# A minibinder against a BAH domain-containing protein

The starting design is an 85-residue minibinder that rests its second helix, the following loop and part of its third helix against a BAH domain-containing protein from Pentapetalae. All structures and binding outcomes described here are computational estimates, and none has been measured.

Target sequence: MAKTRPGRRDLDSYTIRGTNKVVRAGDCVLMRPSDNNTAPYVAHVEKIEADNRSNIKVRVRWYYRPEESMGGRRQFHGAKELFLSDHYDVQSAHTIEGKCTVHSFKNYTKLENVGTEDYYCRFEYKAATGAFTPDRVAVYCKCEMPYNPDDLMVSSCLCEHDH

Starting design: DFDANFDFDDLEGMISRGQFIFLIRALKAIASQLADDGENSAEAQRILSQLSFIERMYSSGFMSQSSAKKRLRALMRMLQRIRQQ

In silico complex, binder last:
């Protein structure tokens, strides 16, 4: 007997409609809302399921852009920076328009060319409180503070925090 | 307008999409007024940005009403604190 949750059946993969691109749990995807007037959202695929009507659903964990966070975009946030939120959701797999890569910060800074589907993440974000992980002061208040990887003039150890 | 009779517990059940969007927009109007009043404008602006994000995600179908309610409760408490200052 297949292992299922109430009303749902686990799937190993989903092929994006009109393409040969295959999505599996652990992949990051671009998902476009039906209103189609904004940039797509980025999500981490946690699980792929078929419901009892054979509609394919994905369980996702949303990435947020810095301007979508309580604290807003700060000067050390890069254009391709995302936060891994604590916001989980279930969506139709049909909203997936493509795959993307959310790199670690270290790997992102090693890229020779940043593609349109390349992002990075170095913080987890709790949406209800605005808290970040890591929550250490070194992120904001030490000379070892994070830097904006888009800033080609960086290298100096300067405290550009708001004290 | 909105704040006089609002009881957040009235959101325990699901309400219509239009009524929920109206609620979010009413909260945005309050936050916008507080942002214009100067003394707590930075915090009110951040709350307004959060309400705009929630409205967009909910309207797109990418945030459930249940999930949005949880976030709105926190934002409403923050708005109430600002108004009482």
């Amino acid at each position: 007997m297949a292992k299922t949750r109430p009303g749902r059946r686990d799937l190993d993969s989903y092929t994006i409609r009109g393409t040969n691109k295959v999505v599996r749990a652990g992949d990051c995807v671009l998902m476009r809302p039906s209103d189609n007037n904004t940039a797509p959202y980025v999500a981490h695929v946690e699980k792929i399921e078929a419901d009892n009507r054979s509609n394919i659903k994905v369980r996702v964990r949303w990435y947020y852009r810095p301007e979508e966070s309580m604290g807003g975009r700060r000067q050390f946030h890069g254009a391709k920076e995302l936060f891994l939120s604590d916001h989980y959701d279930v969506q139709s797999a049909h909203t997936i328009e493509g795959k993307c890569t959310v790199h670690s910060f270290k790997n992102y800074t090693k890229l020779e060319n940043v593609g349109t589907e390349d992002y990075y993440c170095r913080f987890e974000y709790k949406a209800a409180t605005g808290a970040f992980t890591p929550d250490r002061v070194a992120v904001y208040c030490k000379c070892e503070m994070p830097y904006n990887p888009d800033d080609l003039m960086v290298s100096s150890c300067l405290c550009e925090h708001d004290h | 307008d909105f704040d006089a009779n609002f009881d957040f517990d009235d959101l325990e059940g699901m309400i219509s999409r239009g009524q929920f969007i109206f609620l979010i927009r009413a909260l945005k109007a309050i936050a916008s007024q507080l942002a214009d009043d100067g003394e707590n404008s930075a915090e009110a602006q951040r709350i307004l940005s959060q309400l705009s994000f929630i409205e967009r995600m909910y309207s797109s179908g990418f945030m459930s009403q249940s999930s949005a309610k949880k976030r709105l409760r926190a934002l409403m408490r923050m708005l109430q604190r600002i108004r009482q200052q």

Along binder helix 2, Gln50, Phe53, Arg56 and Met57 follow a surface running from target Met70 past Glu68 to the aromatic strand residues Tyr64, Trp62 and Tyr41. The binder's loop sets Phe62 in a pocket beside target Trp62, and helix 3 extends Arg71 to target Tyr64.

Each step modifies the reference, the best design so far, and is compared with it. Replacements are always in the binder, and target residues are identified as such.

## The loop pocket and its flanking helices

The first step combines Gln50Leu, Arg56Gln, Phe62Val and Ser67Thr. In the reference, Gln50 hydrogen-bonds to the backbone of target Glu68 and Ser69, Arg56 forms a salt bridge with that glutamate, Phe62 fills the pocket, and Ser67 grazes target His87. The predicted effect is strongly negative. No reliable bound arrangement emerges, and the loss cannot be divided among the replacements.

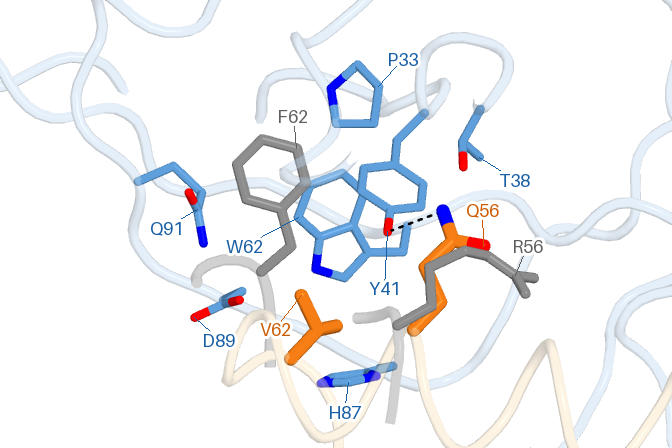
Phe62Val and Arg56Gln near target Tyr41, Trp62 and Gln91, with old side chains gray, new ones orange and target residues blue. These views use one predicted model apiece and draw its polar contacts as dashes; the text goes by what most predictions agree on, which may be fewer bonds.

Phe62Leu alone removes the ring that lies against target Met31, Arg32, Pro33, Tyr41, Trp62, Gln91 and Thr95. It is expected to reduce affinity greatly. The binder's placement becomes uncertain, suggesting that hydrophobicity alone does not satisfy this pocket.

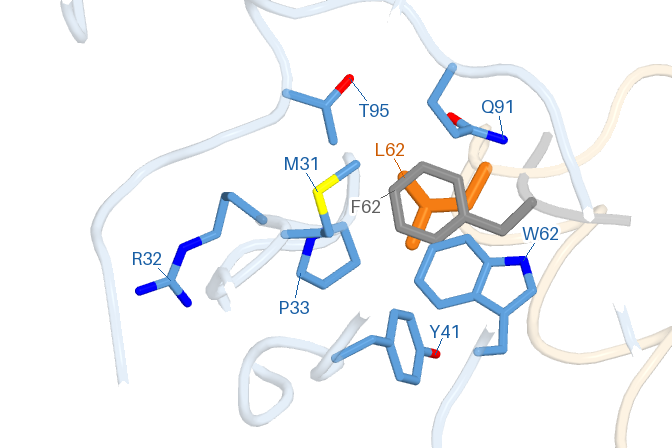
Phe62Leu among target Pro33, Tyr41 and Trp62.

Phe62Val, now by itself, puts a small, branched side chain among the same neighbors. This is predicted to destabilize the complex severely. Again no dependable model results, possibly because valine is too short to span the pocket.

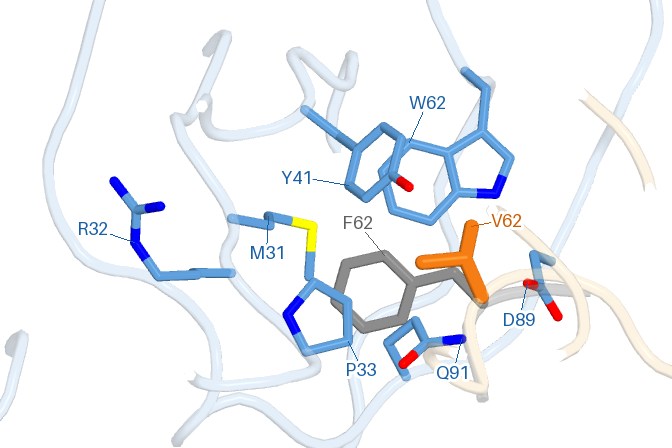
Phe62Val beside target Met31, Trp62 and Gln91.

Next come Gln50Asn, Phe53Asp, Arg71Ala and Leu75Phe. Gln50 bonds to the target backbone, Phe53 covers target Tyr64 and Glu68, Arg71 bonds to that tyrosine, and Leu75 has no consistent partner. Affinity is expected to fall sharply, and the binder finds no clear position. One plausible contributor is an aspartate placed beside the like-charged target Glu68.

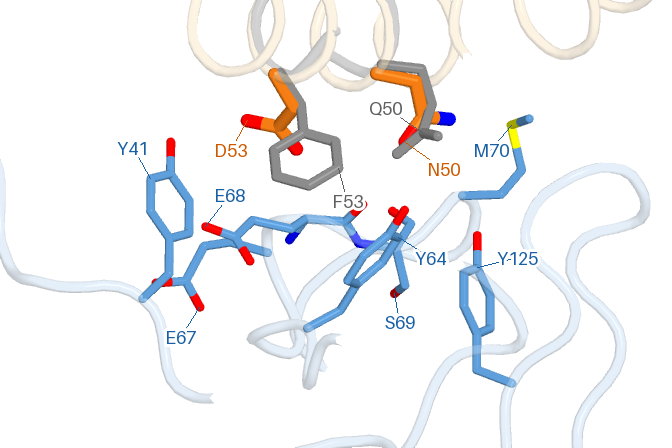
Gln50Asn and Phe53Asp, overlaid on the reference pose, near target Tyr64, Glu68 and Ser69.

Phe62Met exchanges the pocket's phenylalanine for a long, flexible side chain. The predicted effect is neutral, so the reference keeps Phe62. Methionine retains contact with target Pro33, Trp62, Gln91 and Thr95 and adds a backbone hydrogen bond to that glutamine. Its flexibility may allow a fit that leucine and valine miss.

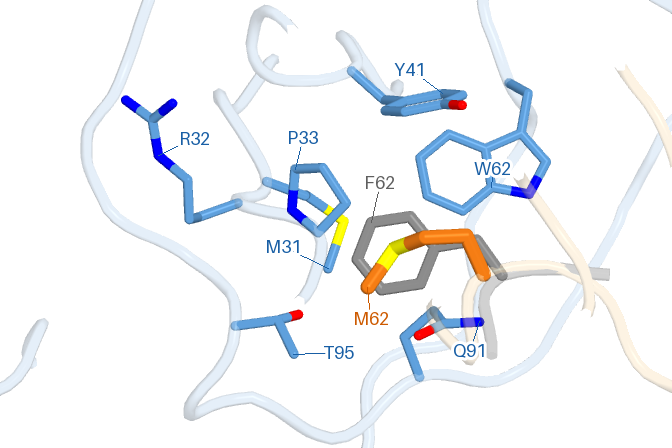
Phe62Met among target Pro33, Trp62, Gln91 and Thr95.

Arg46Phe, Arg56Glu, Arg71Lys and Leu75Met alter both helices. Arg46 only brushes target Met70 and Gly71, Arg56 and Arg71 engage target Glu68 and Tyr64 respectively, and Leu75 makes no lasting contact. Strong destabilization of the complex is predicted. No binding mode is well defined, though turning a salt bridge into a pair of negative charges could contribute.

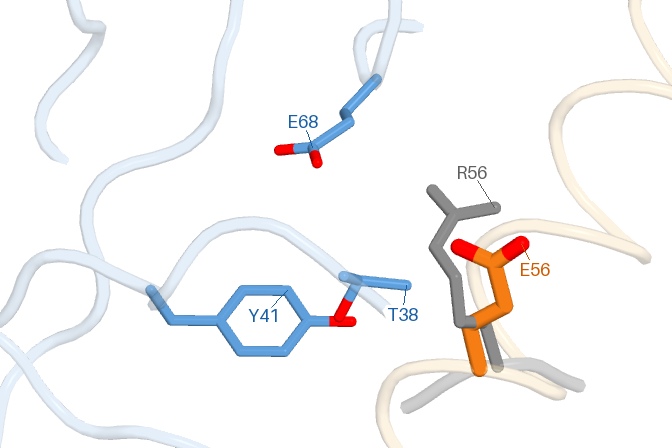
Arg56Glu, overlaid on the reference pose, near target Thr38, Tyr41 and Glu68.

Leu75Gly strips the side chain from a helix 3 position with no regular target partner. The predicted effect is large and negative, leaving the binder's position unresolved. Lost contacts do not explain this; glycine may instead loosen the helix or the binder's own packing.

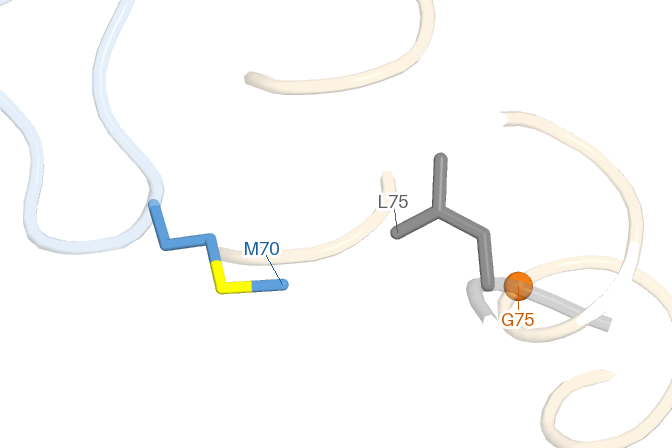
Leu75Gly near target Met70.

## Helix 2 and its polar edge

Ser60Asp changes a residue at the end of helix 2 that leans on target Pro33. It is expected to enhance affinity, and the variant becomes the reference. Asp60 hydrogen-bonds to target Tyr41 and to the backbone and side chain of target Ser34. A carboxylate probably suits these donors because it reaches farther than serine and accepts hydrogen bonds readily.

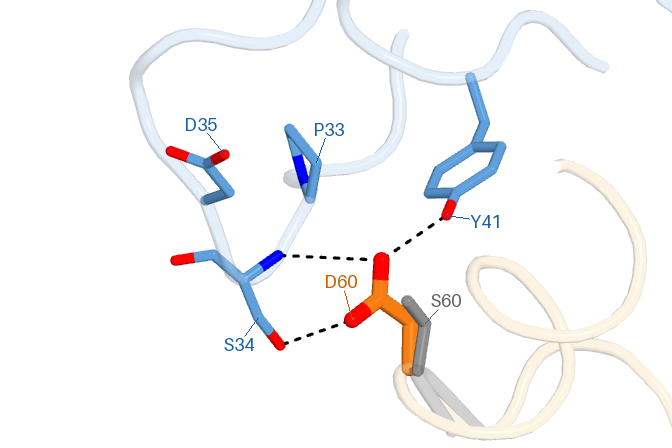
Ser60Asp beside target Pro33, Ser34 and Tyr41.

Gln50His, Phe53Gln, Arg56Lys and Arg71Ala follow. The original residues together touch target Tyr41, Tyr64 and the stretch from Glu68 to Met70. The combination is predicted to destabilize the complex greatly, with no trustworthy placement. Losing both the ring and the arginine beside target Tyr64 may be part of the cause.

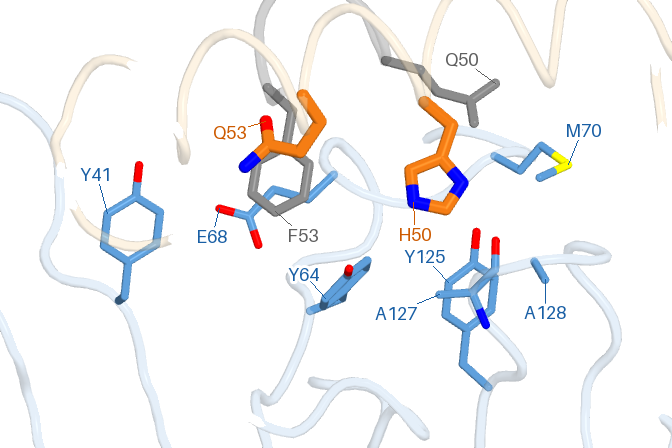
Gln50His and Phe53Gln near target Tyr64, Glu68 and Met70.

The next step joins Arg46Gln, Ser49Asn and Arg71Leu. Arg46 rests on target Gly71, Ser49 skims target Glu67, and Arg71 bonds to target Tyr64. The predicted effect is positive, and all three replacements are carried forward. Leu71 lies against target Ala127 and Ala128, while binder Ser64 gains hydrogen bonds to target Asp89 and binder Ser67 meets target His87. Leucine plausibly suits the nonpolar alanines, although its contribution is not isolated.

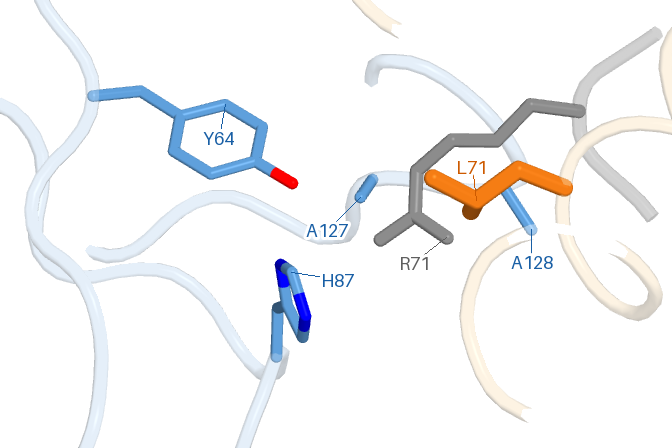
Arg71Leu near target Tyr64, His87, Ala127 and Ala128.

Met57Tyr, Asp60Val, Phe62Lys and Leu71Trp are then made together. Met57 contacts target Tyr41, Trp62 and His87, Asp60 bonds to target Ser34 and Tyr41, Phe62 occupies the pocket, and Leu71 covers the target alanines. A steep reduction in affinity is expected. Without a credible bound model, buried charge, crowding by larger rings and lost hydrogen bonds all remain possible causes.

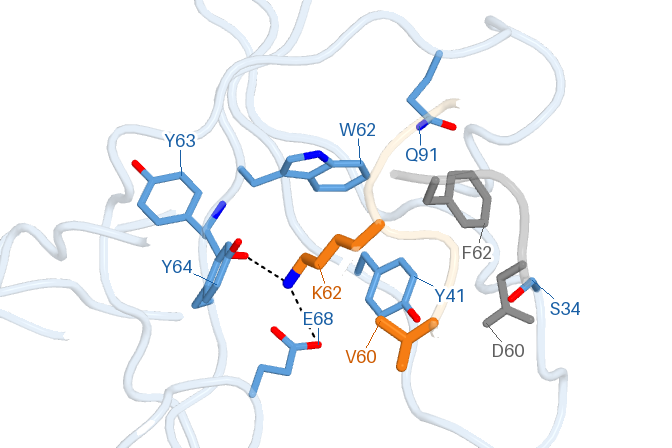
Phe62Lys and Asp60Val near target Ser34, Tyr41 and Trp62.

Gln50Ala, Arg56Glu and Met57Ala affect, respectively, the bonds to the target backbone, the salt bridge to target Glu68 and the packing around target Trp62. Their predicted effect is heavily negative, and no settled pose remains. The alanines probably leave too little of helix 2 in contact, and charge reversal may add to the cost.

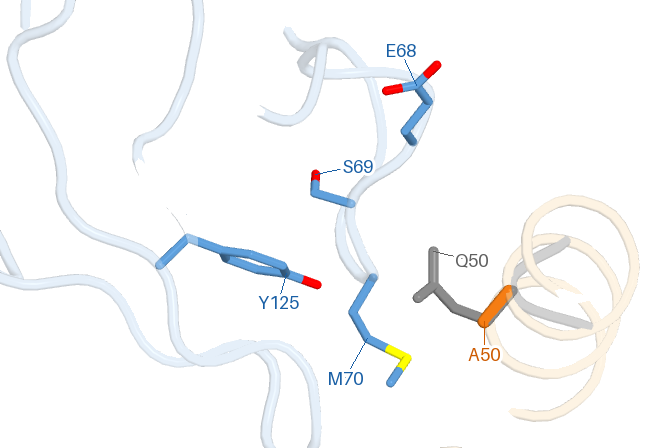
Gln50Ala, overlaid on the reference pose, near target Glu68, Ser69 and Met70.

## The loop beside target His87 and Asp89

Met63Ile changes the loop residue lying against target His87. It is predicted to destabilize the complex substantially. Isoleucine still touches the histidine, but binder Ser64 loses its backbone hydrogen bond to target Asp89, and binder Asp60 its bond to target Ser34. Branching close to the main chain may distort the loop.

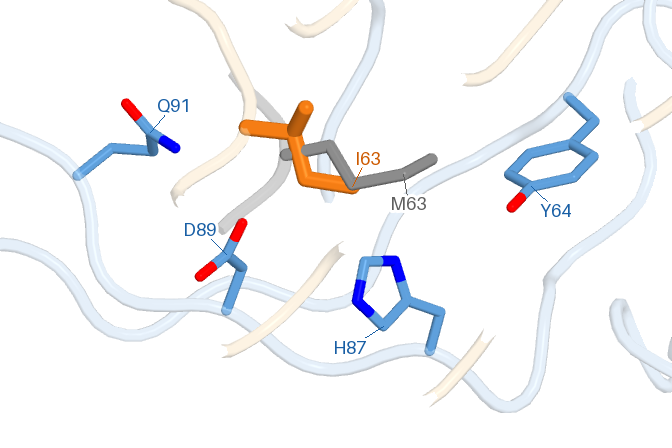
Met63Ile near target Tyr64, His87 and Asp89.

Ser64Tyr replaces a residue that bonds to target Asp89 through both backbone and side chain. Affinity is expected to drop greatly. Tyrosine lies against the aspartate and bonds to the backbone of target Val90 instead, apparently a poor exchange for the close polar pairing that a small serine permits.

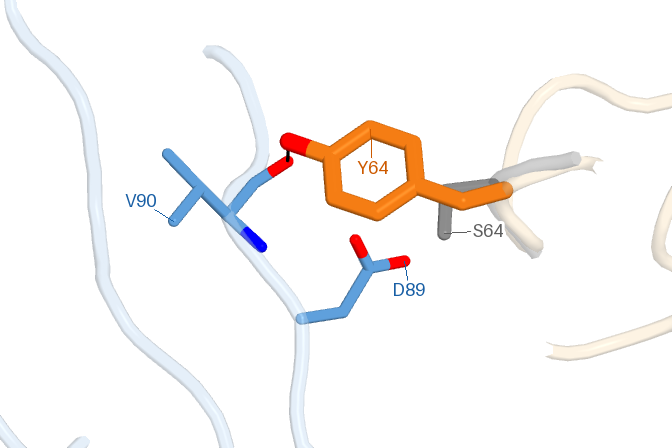
Ser64Tyr beside target Asp89 and Val90.

## The helical faces and the adjoining pocket

Arg56Asp shortens the residue paired with target Glu68 and reverses its charge. The predicted effect is negative. Asp56 makes only glancing contact with target Tyr41, and hydrogen bonds from binder Asp60 and Ser67 also lapse. The cost may reflect an unfavorable negative charge and these wider shifts as much as the missing salt bridge.

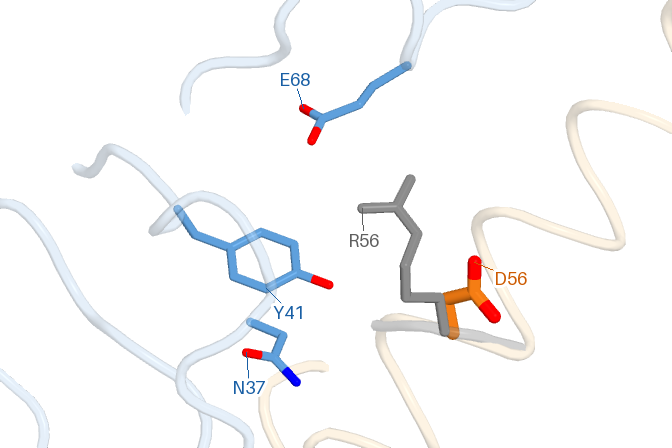
Arg56Asp near target Asn37, Tyr41 and Glu68.

Another step combines Arg56Ser, Ser59Asp, Ser64Asp and Leu71Met. Ser59 has no stable partner, whereas the others engage target Glu68, Asp89 and the alanine pair, respectively. The set is predicted to destabilize the complex strongly. The salt bridge disappears, Met71 keeps only target Ala127, and Asp64 disengages, perhaps repelled by target Asp89.

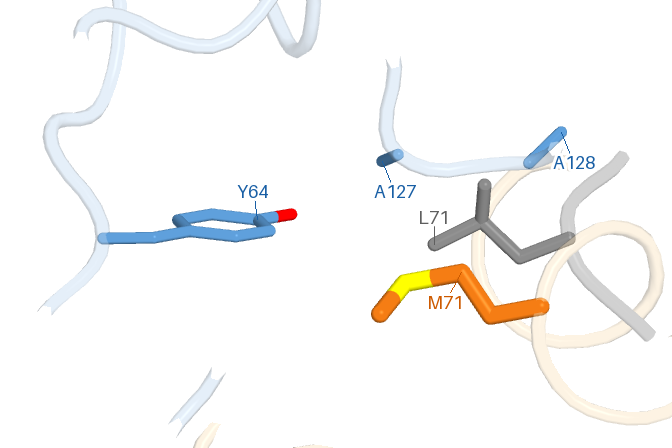
Leu71Met near target Tyr64, Ala127 and Ala128.

Gln50Met, Phe53Ile, Phe62Gln and Ala74Ser span the interface. Gln50 bonds to the target backbone, Phe53 covers target Tyr64, Phe62 fills the pocket, and Ala74 touches target Ala128. These replacements are expected to reduce affinity severely, and the binder cannot be placed with confidence. Removing an amide from a polar site while introducing one into a largely nonpolar pocket may mismatch both.

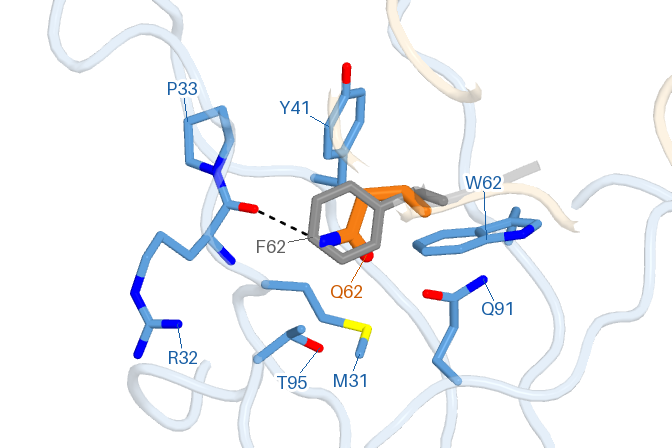
Phe62Gln among target Pro33, Tyr41 and Trp62.

Glu43Arg, Phe62Ile, Leu75Tyr and Met78Gln also span the interface. Glu43 has no persistent contact, Phe62 sits in the pocket, and Leu75 and Met78 now both touch target Met70. The combination is predicted to stabilize the complex and becomes the reference. Arg43, Tyr75 and Gln78 hydrogen-bond to the backbone of target Thr129, Ala127 and Ala128, respectively, and Arg43 and Tyr75 also press against target Met70. Ile62 contacts target Pro33, Tyr41, Trp62 and Thr95, while binder Arg56 loses its salt bridge. Long polar side chains plausibly suit the exposed backbone of the target loop, but no replacement is isolated, and isoleucine may be merely tolerated.

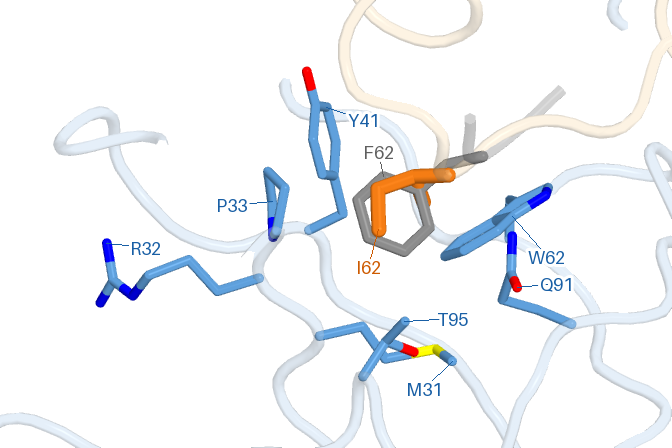
Phe62Ile among target Pro33, Tyr41, Trp62 and Thr95.

## The interface as a whole

This reference is the best design overall, with a confidently modelled interface and a predicted affinity far above that of the starting design. It carries Glu43Arg, Arg46Gln, Ser49Asn, Ser60Asp, Phe62Ile, Arg71Leu, Leu75Tyr and Met78Gln.

Final design: DFDANFDFDDLEGMISRGQFIFLIRALKAIASQLADDGENSARAQQILNQLSFIERMYSDGIMSQSSAKKLLRAYMRQLQRIRQQ

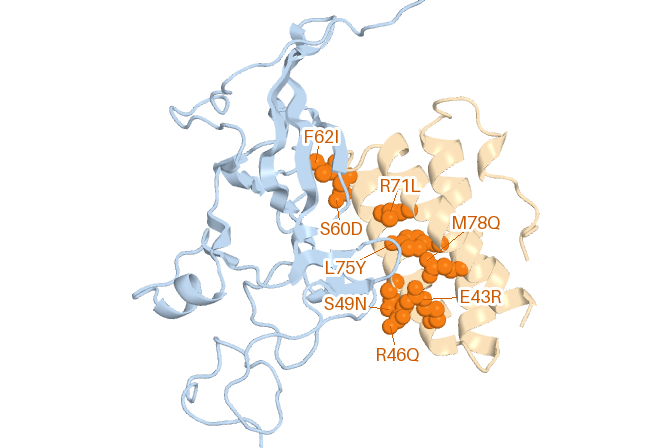
The final complex, with the target pale blue, the binder pale orange and side chains that differ from the start as orange spheres.

The predictions favor a nonpolar center, with binder Phe53, Met57 and residue 62 covering the target's aromatic strand residues. Shape appears to matter at position 62: phenylalanine and methionine perform alike, and isoleucine is accommodated in the final combination. Around this center they favor aspartate at 60 facing target Tyr41, unbranched methionine at 63 on target His87, and serine at 64 paired with target Asp89. Glutamine at 50, leucine at 71, and hydrogen-bond donors at 43, 75 and 78 complete the interface, although support for these, as for Phe53 and Met57, comes from combined replacements.

The predictions disfavor leucine or valine at 62, isoleucine at 63, tyrosine at 64, glycine at 75 and negative charge at 56, even though the salt bridge there appears dispensable. Less directly, they also argue against polar side chains at 53 or 62 and against an acidic residue facing target Asp89.